The target was a bacterial DUF3786 domain-containing protein.

Target sequence: MSMQQAPVFEETYQRYLVKLREIDIFARAELLGVGREEGILRVPLYGRQYHVSYDGITDPTGAEATPAVRVVLCRYLLTCPDELPPLSERLVTYREFKDAGPLVSYFTANTNKIIETTFAGQIPLLLQRAERLGGVRLDSTTHDLSLQFAALPRIPVLLNFNDRDDLFAASASVLYRASAEVFLDMESLAITGTLLAGRLIRP

Starting nanobody, numbered sequentially along the chain: QVQLQESGGGLVQAGGSLRLSCAASGSTDVIDIWGWYRQAPGKQREFVAISGLIIIDYAGSVKGRFTISRDNAKNTVYLQMNSLEPEDTAVYYCNVYQDFRPYWGQGTQVTVSA

Structure prediction before any mutation:
Amino acid sequence: MSMQQAPVFEETYQRYLVKLREIDIFARAELLGVGREEGILRVPLYGRQYHVSYDGITDPTGAEATPAVRVVLCRYLLTCPDELPPLSERLVTYREFKDAGPLVSYFTANTNKIIETTFAGQIPLLLQRAERLGGVRLDSTTHDLSLQFAALPRIPVLLNFNDRDDLFAASASVLYRASAEVFLDMESLAITGTLLAGRLIRP
Amino acid sequence: QVQLQESGGGLVQAGGSLRLSCAASGSTDVIDIWGWYRQAPGKQREFVAISGLIIIDYAGSVKGRFTISRDNAKNTVYLQMNSLEPEDTAVYYCNVYQDFRPYWGQGTQVTVSA
């Protein structure tokens, strides 16, 4: 994942913290499906528990979360809807979101293509790596492997993978509920895809 | 409402450099996504570079030669174009997204002579 120069990112993050301090983030915990304890929200991202407070975001070791994680978690808290969307909502690809256009090529190259090329011929490895991220195998009659992740508690992500054969290269399809855009802007949603791919491919 | 003004285009010989600028005006809190696109005569508009709050990406044909950067204090995005090739000749358009709405500039001509 490409990152901006440190000063530009820091300005952006500080604006997010200012906006967070203007709202009661703890009141949003139940709707967003995150845990709370005194002064801290516990927010899982692909199974890894982050601590969010008005002073910042730390990973489970106490270190400052990466820029990508900080942006996604800030947006999740800032863009909280008034009520939870229906659970059985339609599944869509990233390109199907209304405002995804500027980032479709980025998403495809850094999510779908990374998974396809890394795990072609490697279904047992993909399953092992998915389980490390809290992924759960789903029954499927149409895909060689179907996996569900929780990027965030209200942002399930479905990965459908078909392995290569004599006729076709491996293919990966990453799906979201259509309601995902209620919780995250298009950049943050793209980051959930690239975090998935990046964490899957790490040994 | 966001209004965009590109500048910095012109004529340059192959191997040369240009720096494009795009300034945004209007009532905005934060510009989420800045983009550069280009359109050569008779071709479709194509992606060149994008700068979100975190994500920076480039078209394969310009990667390593072009650099997008932004200055939030000046509400401006830049495109540094190095090692220009005749195939880079196009009208370059600035694009932003604000409140999930796209806004486009009028474009600036870049011409790279052999």
């Amino acid at each position: 994942m490409s990152m901006q120069q440190a000063p530009v990112f820091e300005e952006t993050y500080q604006r997010y913290l200012v906006k967070l301090r203007e709202i009661d983030i703890f009141a949003r915990a139940e709707l967003l499906g995150v845990g709370r304890e005194e002064g801290i929200l516990r927010v899982p991202l692909y199974g890894r528990q982050y601590h969010v407070s008005y002073d910042g975001i730390t990973d489970p070791t106490g270190a400052e979360a990466t820029p990508a994680v900080r942006v996604v978690l800030c947006r999740y808290l800032l863009t909280c809807p008034d009520e939870l969307p229906p659970l059985s909502e339609r599944l869509v690809t990233y390109r199907e979101f209304k405002d995804a256009g500027p980032l479709v090529s980025y998403f495809t190259a850094n999510t779908n293509k990374i998974i396809e090329t890394t795990f072609a011929g490697q279904i047992p490895l993909l399953l092992q790596r998915a389980e490390r991220l809290g992924g759960v195998r789903l029954d499927s009659t149409t895909h060689d492997l179907s996996l569900q992740f929780a990027a965030l508690p209200r942002i399930p992500v479905l990965l459908n993978f078909n392995d290569r054969d004599d006729l076709f290269a491996a293919s990966a399809s990453v799906l979201y509920r259509a309601s995902a855009e209620v919780f995250l802007d298009m950049e943050s949603l793209a980051i959930t895809g690239t975090l998935l791919a990046g964490r899957l491919i790490r040994p | 409402q966001v209004q965009l003004q590109e500048s910095g285009g012109g004529l340059v010989q192959a191997g040369g450099s240009l720096r494009l600028s795009c300034a945004a005006s209007g009532s905005t809190d934060v510009i989420d996504i800045w983009g550069w696109y280009r359109q050569a005569p008779g071709k479709q508009r194509e992606f060149v570079a994008i700068s979100g709050l975190i994500i920076i990406d480039y078209a394969g044909s310009v990667k390593g030669r072009f650099t997008i950067s932004r200055d939030n204090a000046k509400n401006t995005v830049y495109l540094q174009m190095n090692s220009l090739e005749p195939e880079d000749t196009a009208v370059y358009y600035c694009n932003v997204y604000q409140d999930f709405r796209p806004y486009w500039g009028q474009g600036t001509q870049v011409t790279v002579s052999a």

All structures and effects on binding were computed predictions, not measurements.

## Variant 1

Applied to the starting binder, which was the first template (the best design so far), Gly52His was predicted to disfavor binding strongly. Gly52, in CDR2, had only grazed target Glu187, and with histidine the binder could not be placed reliably. The site probably lacked room for an imidazole ring. Glycine was retained.

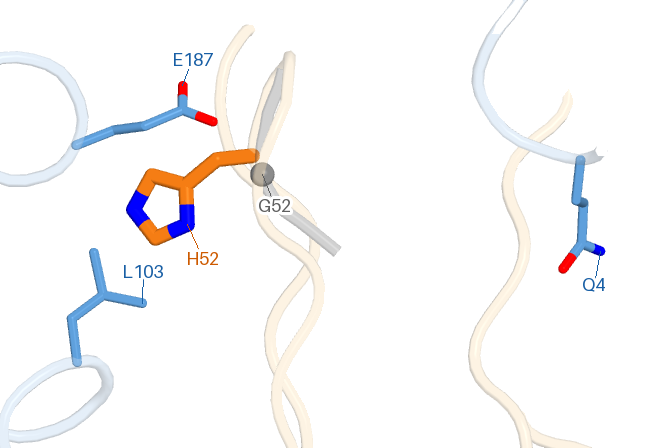
Gly52His, with the old residue in gray, the new side chain in orange, and target Gln4, Leu103 and Glu187 in blue. Only one of the repeated predictions is pictured each time, with dashes for its possible hydrogen bonds; the discussion ignores those that don't recur across predictions.

## Variant 2

The Ile54Asp + Ile55Val + Tyr97Phe variant was a much weaker predicted binder than the template and was discarded. In CDR2, Ile54 had rested against target Phe9, Pro67, Val71 and Ile191, and Ile55 against target Leu103, Tyr106, Glu187 and Ile191. Tyr97 of CDR3 had met target Asp99 and Pro102. No dependable binding mode emerged. Burying a carboxylate in the nonpolar site of Ile54 was a plausible cause, although the replacements were not separated.

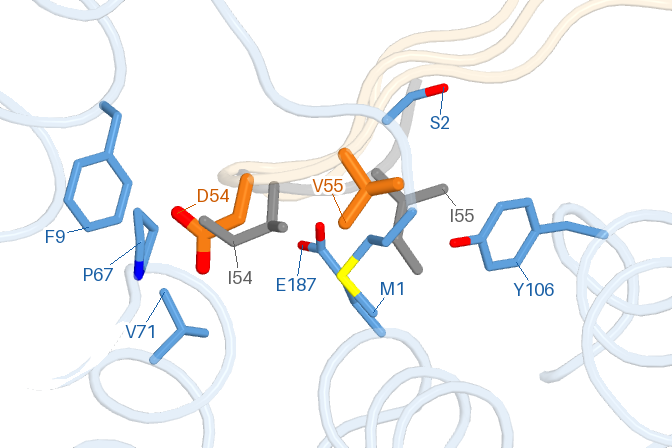
Ile54Asp + Ile55Val laid onto the template's pose, with target Phe9, Pro67, Val71, Tyr106 and Glu187.

## Variant 3

Asp29Met + Ile54Tyr gave a probable loss in computed affinity and was not kept. In CDR1, Met29 gave up a salt bridge to target Lys19 and found no stable partner. Binder Tyr54 kept the backbone hydrogen bond to target Glu187 and reached Ala68, but lost Phe9. The ring may have fitted this pocket poorly, though either replacement could have contributed.

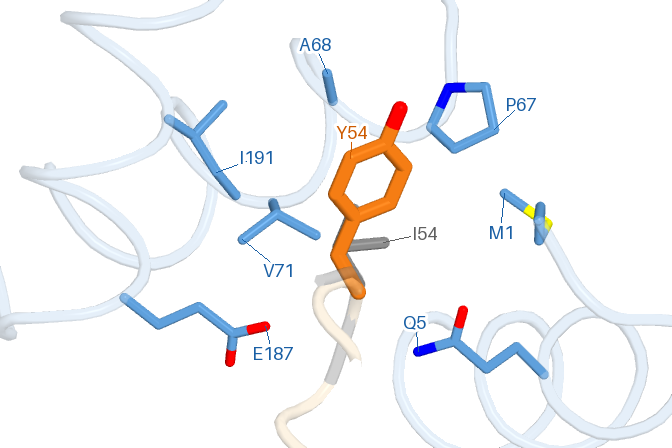
Ile54Tyr with target Pro67, Ala68, Val71, Glu187 and Ile191.

## Variant 4

With Asp29Ser + Tyr97Arg, predicted affinity was raised relative to the template. Binder Arg97 formed a salt bridge with target Asp99, where tyrosine had only packed. Binder Ser29 lost the bridge to target Lys19 and merely brushed Arg15, while binder Ile50 lost contact with target Pro102. The new charge pair was a likely but unisolated source of the gain. Both replacements entered the template.

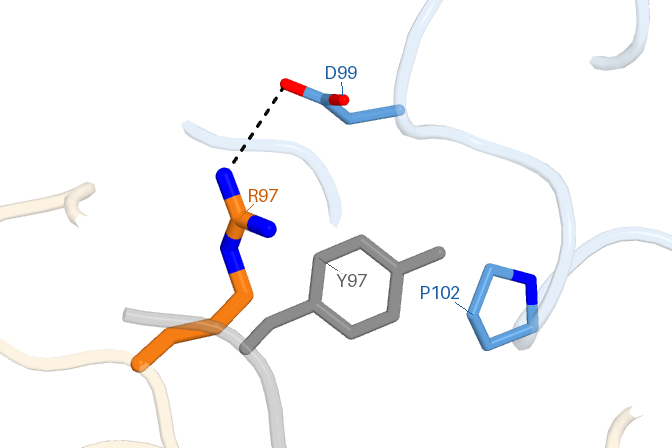
Tyr97Arg with target Asp99 and Pro102.

## Variant 5

Checked in silico, Ile55Tyr looked like a severe downgrade. Binder Ile55 had lain against target Leu103, Tyr106 and Glu187, with a backbone hydrogen bond to the last. The variant yielded no trustworthy complex, suggesting that a phenol ring was too large for this space. Isoleucine stayed.

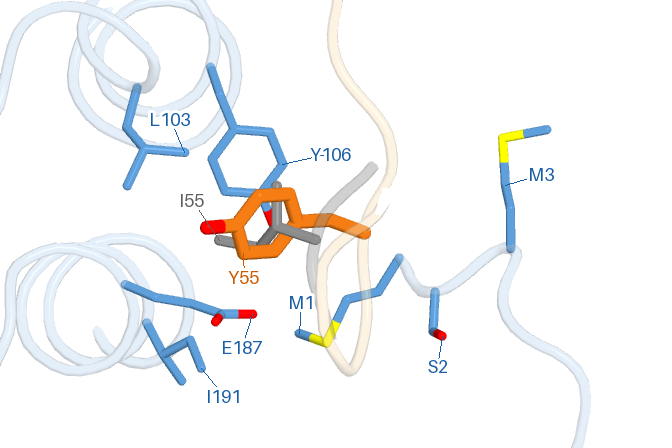
Ile55Tyr with target Leu103, Tyr106, Glu187 and Ile191.

## Variant 6

Ile50Glu left the modelled strength of the interface about the same. This CDR2 residue traded contact with target Leu103 for Pro102, and binder Leu53 picked up target Phe9. Glutamate may have packed through its methylene groups while keeping its charge solvated. The template kept Ile50.

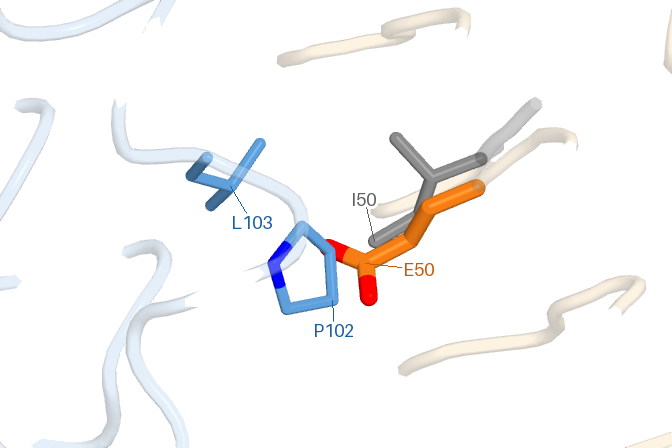
Ile50Glu with target Pro102 and Leu103.

## Variant 7

Applied to the template, Val30Thr + Leu53Tyr + Arg97Glu disfavored predicted binding and was set aside. Thr30 of CDR1 leaned on target Arg15. Tyr53 of CDR2 kept leucine's contacts and added others, including hydrogen bonds to target Tyr16 and Arg75. Binder Glu97 exchanged the salt bridge with target Asp99 for one with Arg75, but lay near the like-charged target Asp185. The charge reversal may have outweighed the added contacts, though its share could not be isolated.

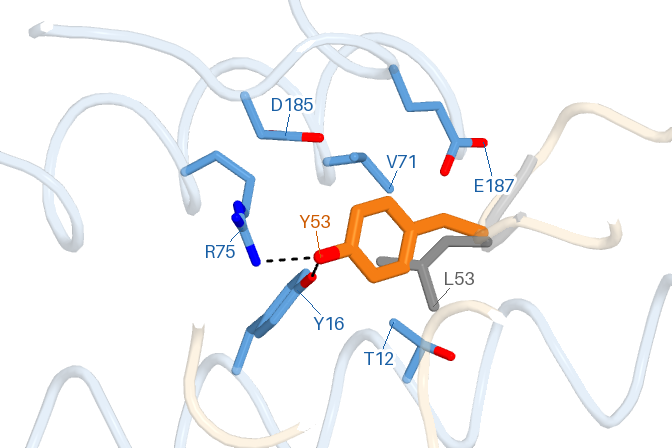
Leu53Tyr with target Thr12, Tyr16, Val71, Arg75 and Glu187.

## Variant 8

The Ser29Thr + Gly52Asn variant was predicted to bind far more weakly than the template and was dropped. Binder Ser29 and Gly52 had made only glancing contact with target Arg15 and Glu187, respectively, and the variant had no well-defined placement. Given the histidine result, crowding at position 52 was the likelier explanation.

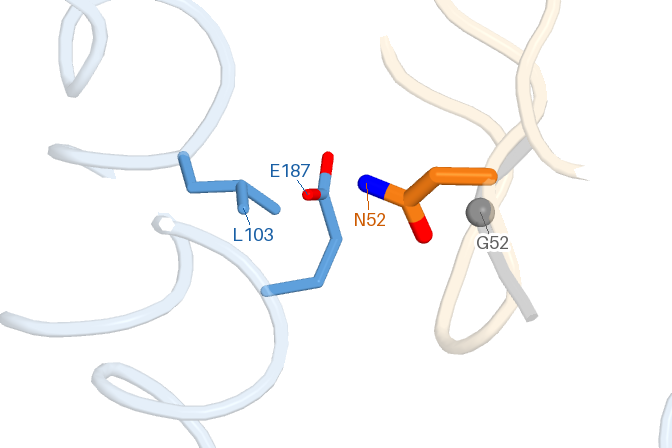
Gly52Asn with target Leu103 and Glu187.

## Variant 9

Asp32Glu + Leu53Ile gave a probable gain in computed affinity. In CDR1, the longer Glu32 paired with target Arg75 instead of Arg15, despite the nearby target Asp185. Binder Ile53 packed against target Phe9 and Thr12 rather than Thr12 and Tyr16. New backbone hydrogen bonds joined binder Gly52 and Ile53 to target Gln5, and binder Ile68 to target Gln4, while binder Ile50 regained target Pro102. CDR2 appeared better seated, and the pair was carried forward together.

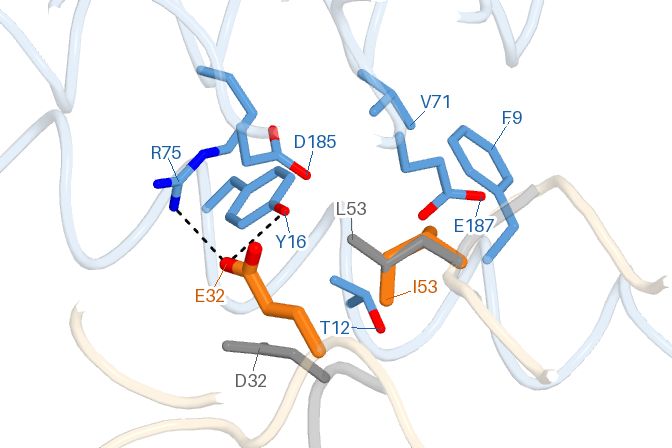
Asp32Glu + Leu53Ile with target Phe9, Thr12, Tyr16, Arg75, Asp185 and Glu187.

## Variant 10

With Ile54Leu, expected affinity rose above that of the template. Binder Leu54 kept the contacts with target Met1, Phe9, Pro67, Val71 and Ile191 and added Ala68. Binder Ile53 also reached target Val71, although the bond from binder Ile68 to target Gln4 was lost. Moving the branch point outward seemingly matched the nonpolar pocket better at no extra size. Leu54 was adopted.

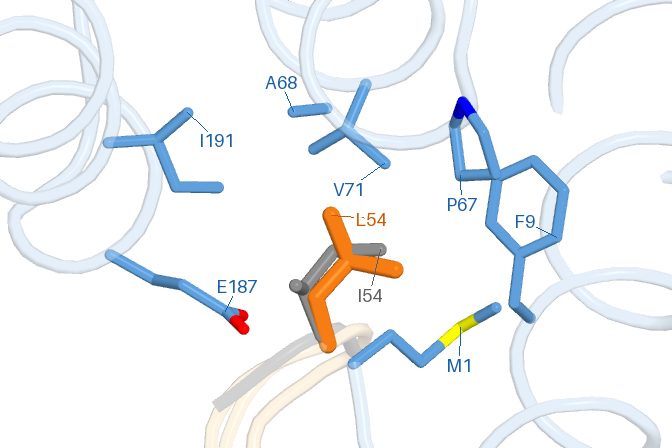
Ile54Leu with target Met1, Phe9, Pro67, Ala68, Val71 and Ile191.

## Variant 11

In silico, Gly52Ser looked like an upgrade. Binder Ser52 kept the backbone bond to target Gln5 and both packed against and hydrogen-bonded to target Glu187. Binder Ser29 and Val30 engaged target Arg15 and Glu11, respectively, while binder Ile55 lost its backbone bond to Glu187 and binder Arg97 its packing with target Asp99. Serine was presumably small enough to offer a donor where histidine and asparagine had not fitted. It joined the template.

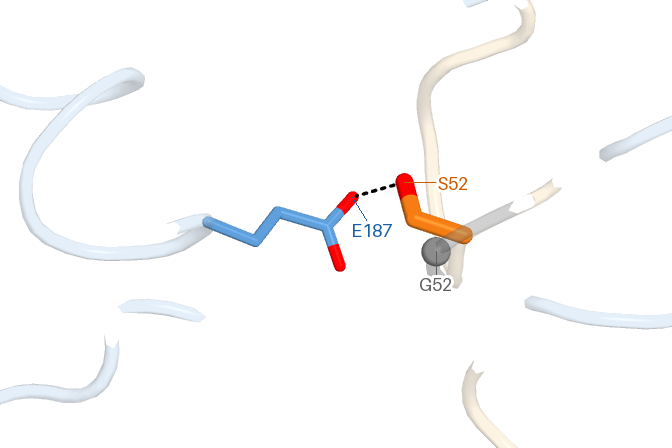
Gly52Ser with target Glu187.

## Variant 12

Gln98His was predicted to leave the interface about as strong as before. Both side chains at this CDR3 position only skimmed target Arg15. Binder Phe100 gained target Tyr16 and Leu78, which may have offset the loss of links from binder Ser29 to target Arg15 and from binder Glu32 to target Arg75. The template was unchanged.

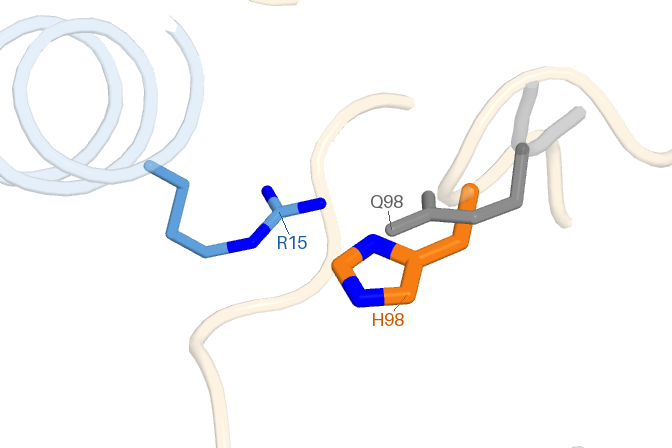
Gln98His with target Arg15.

## Variant 13

Applied to the template, Ile53Leu disfavored computed binding. The restored leucine gained target Val8 and Val71 but stopped packing against Tyr16 and Glu187. Nearby contacts also shifted: binder Ser51 lost a hydrogen bond to target Gln5, and binder Ile56 left target Gln4. A β-branched side chain seemed to seat this part of CDR2 better, opposite to the preference at position 54. Ile53 remained.

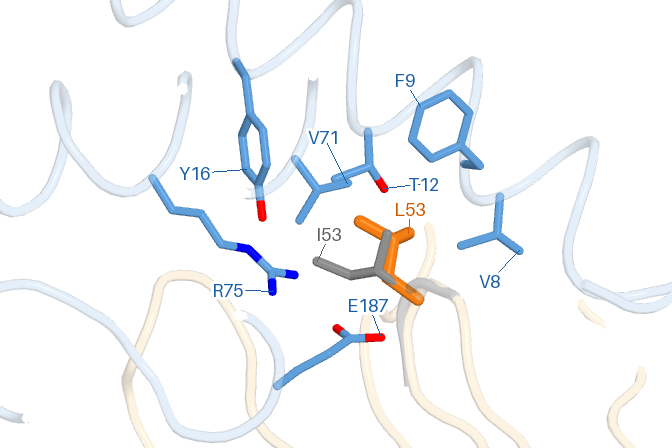
Ile53Leu with target Val8, Phe9, Thr12, Tyr16, Val71 and Glu187.

## Variant 14

The Val30Phe + Phe100Tyr variant was a weaker predicted binder than the template and was not retained. Binder Phe30 spread over target Glu11, Thr12 and Arg15. In CDR3, Tyr100 hydrogen-bonded to target Arg75 and exchanged Thr79 for Asp185. However, target Arg15 lost its hydrogen bond with binder Ser29 and its salt bridge with binder Asp99. The ring at position 30 may have displaced these partners, although it was not tested alone.

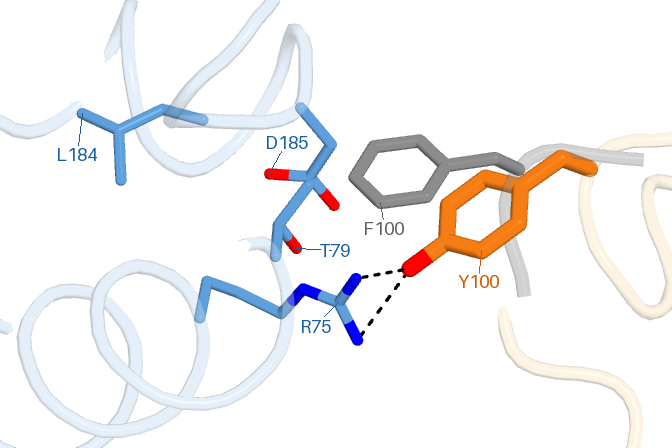
Phe100Tyr with target Arg75, Thr79, Leu184 and Asp185.

## Variant 15

Val30His amounted to a large loss in predicted affinity. Binder His30 lay against target Arg15, whereas valine had touched Glu11. Binder Ser29 again lost its hold on Arg15, and binder Glu32 lost its salt bridge to target Arg75. This supported the inference that a ring here disturbed the neighboring polar contacts. Valine was kept.

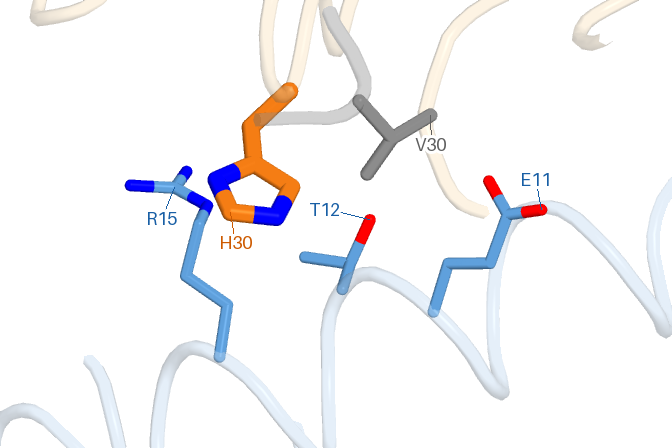
Val30His with target Glu11, Thr12 and Arg15.

## Variant 16

With Asp57Asn, modelled affinity was raised over the template. In CDR2, aspartate had hydrogen-bonded to the backbone of target Tyr106. Asparagine still packed against that residue but bonded instead to target Ser105 and the Pro102 backbone, and binder Ile55 recovered its backbone bond to target Glu187. Unlike a carboxylate, an amide can donate to a backbone carbonyl, which plausibly explained the gain. Asn57 was carried forward.

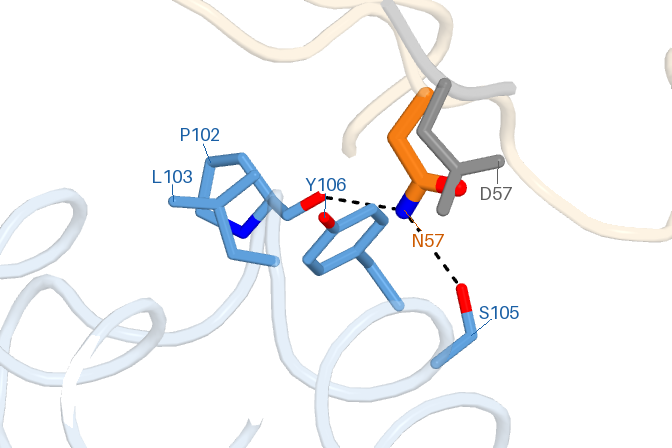
Asp57Asn with target Pro102, Leu103, Ser105 and Tyr106.

## Variant 17

Assessed in silico, Ile33Thr + Gln98His + Pro102Ser looked like an improvement, and all three entered the template. Before and after, binder positions 33 (CDR1) and 98 only grazed target Glu187 and Arg15, respectively, and binder position 102 (CDR3) had no lasting target contact. Binder Glu32 gained a hydrogen bond to target Tyr16, and binder Phe100 left target Asp185. The replaced residues' own contacts did not explain the result.

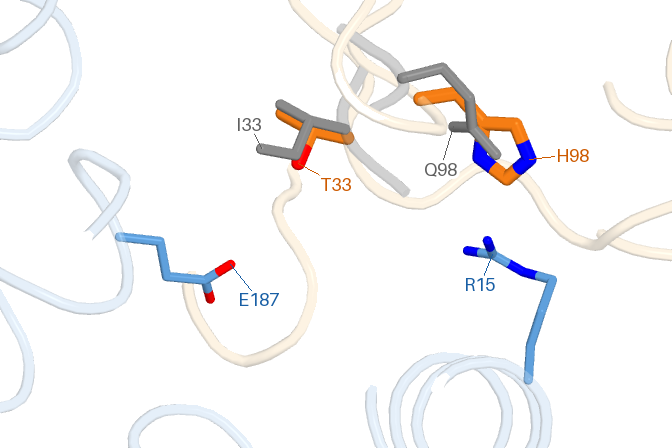
Ile33Thr + Gln98His with target Arg15 and Glu187.

## Variant 18

Glu32Lys + Asp99Phe was predicted to weaken the interface greatly and was rejected. Binder Glu32 had bridged target Arg15 and Arg75 and hydrogen-bonded to Tyr16, whereas lysine paired only with target Asp185. Binder Asp99, in CDR3, had bridged target Arg15 and Lys19, whereas phenylalanine merely rested on Lys19. Removing both acids from this basic surface was the likely cause.

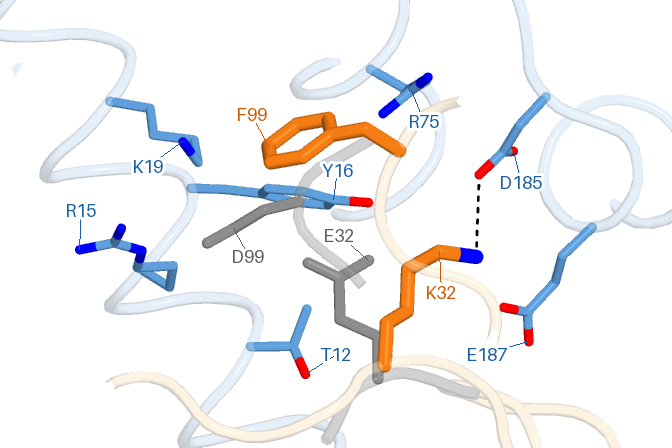
Glu32Lys + Asp99Phe with target Arg15, Tyr16, Lys19, Arg75 and Asp185.

## Final design and target preferences

Variant 17 was the best design, with predicted binding far better than at the start. It carried Asp29Ser + Asp32Glu + Ile33Thr + Gly52Ser + Leu53Ile + Ile54Leu + Asp57Asn + Tyr97Arg + Gln98His + Pro102Ser.

Final sequence: QVQLQESGGGLVQAGGSLRLSCAASGSTSVIETWGWYRQAPGKQREFVAISSILIINYAGSVKGRFTISRDNAKNTVYLQMNSLEPEDTAVYYCNVRHDFRSYWGQGTQVTVSA

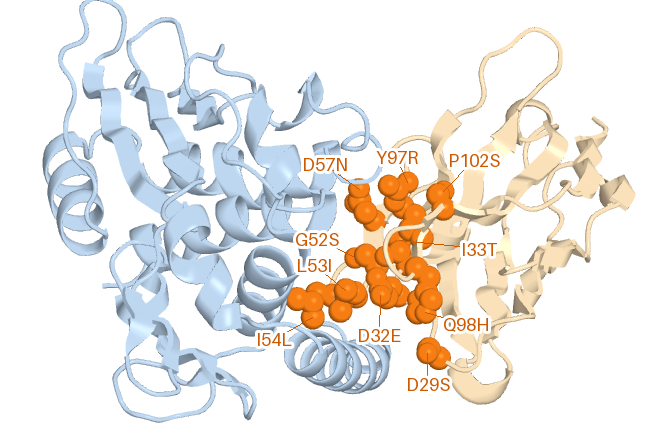
The final complex, with the target in pale blue, the binder in pale orange and side chains that differ from the start as orange spheres.

The predictions favored an aliphatic CDR2 core: binder Ile53 against target Phe9, Thr12 and Tyr16; binder Leu54 against target Phe9, Pro67, Ala68 and Val71; and binder Ile55 against target Leu103 and Tyr106. Flanking it, they favored compact hydrogen-bond donors, with binder Ser52 facing target Glu187 and binder Asn57 facing target Pro102 and Ser105. Complementary charges also appeared preferred, though tested only in combinations: acids at binder positions 32 and 99 for target Arg15, Lys19 and Arg75, and binder Arg97 for target Asp99.

On the binder, the predictions argued against rings at positions 30, 52 and 55, and against leucine at 53. On the weaker evidence of combined replacements, they also disfavored asparagine at 52, aspartate or tyrosine at 54, and charge reversal at 32 or 97.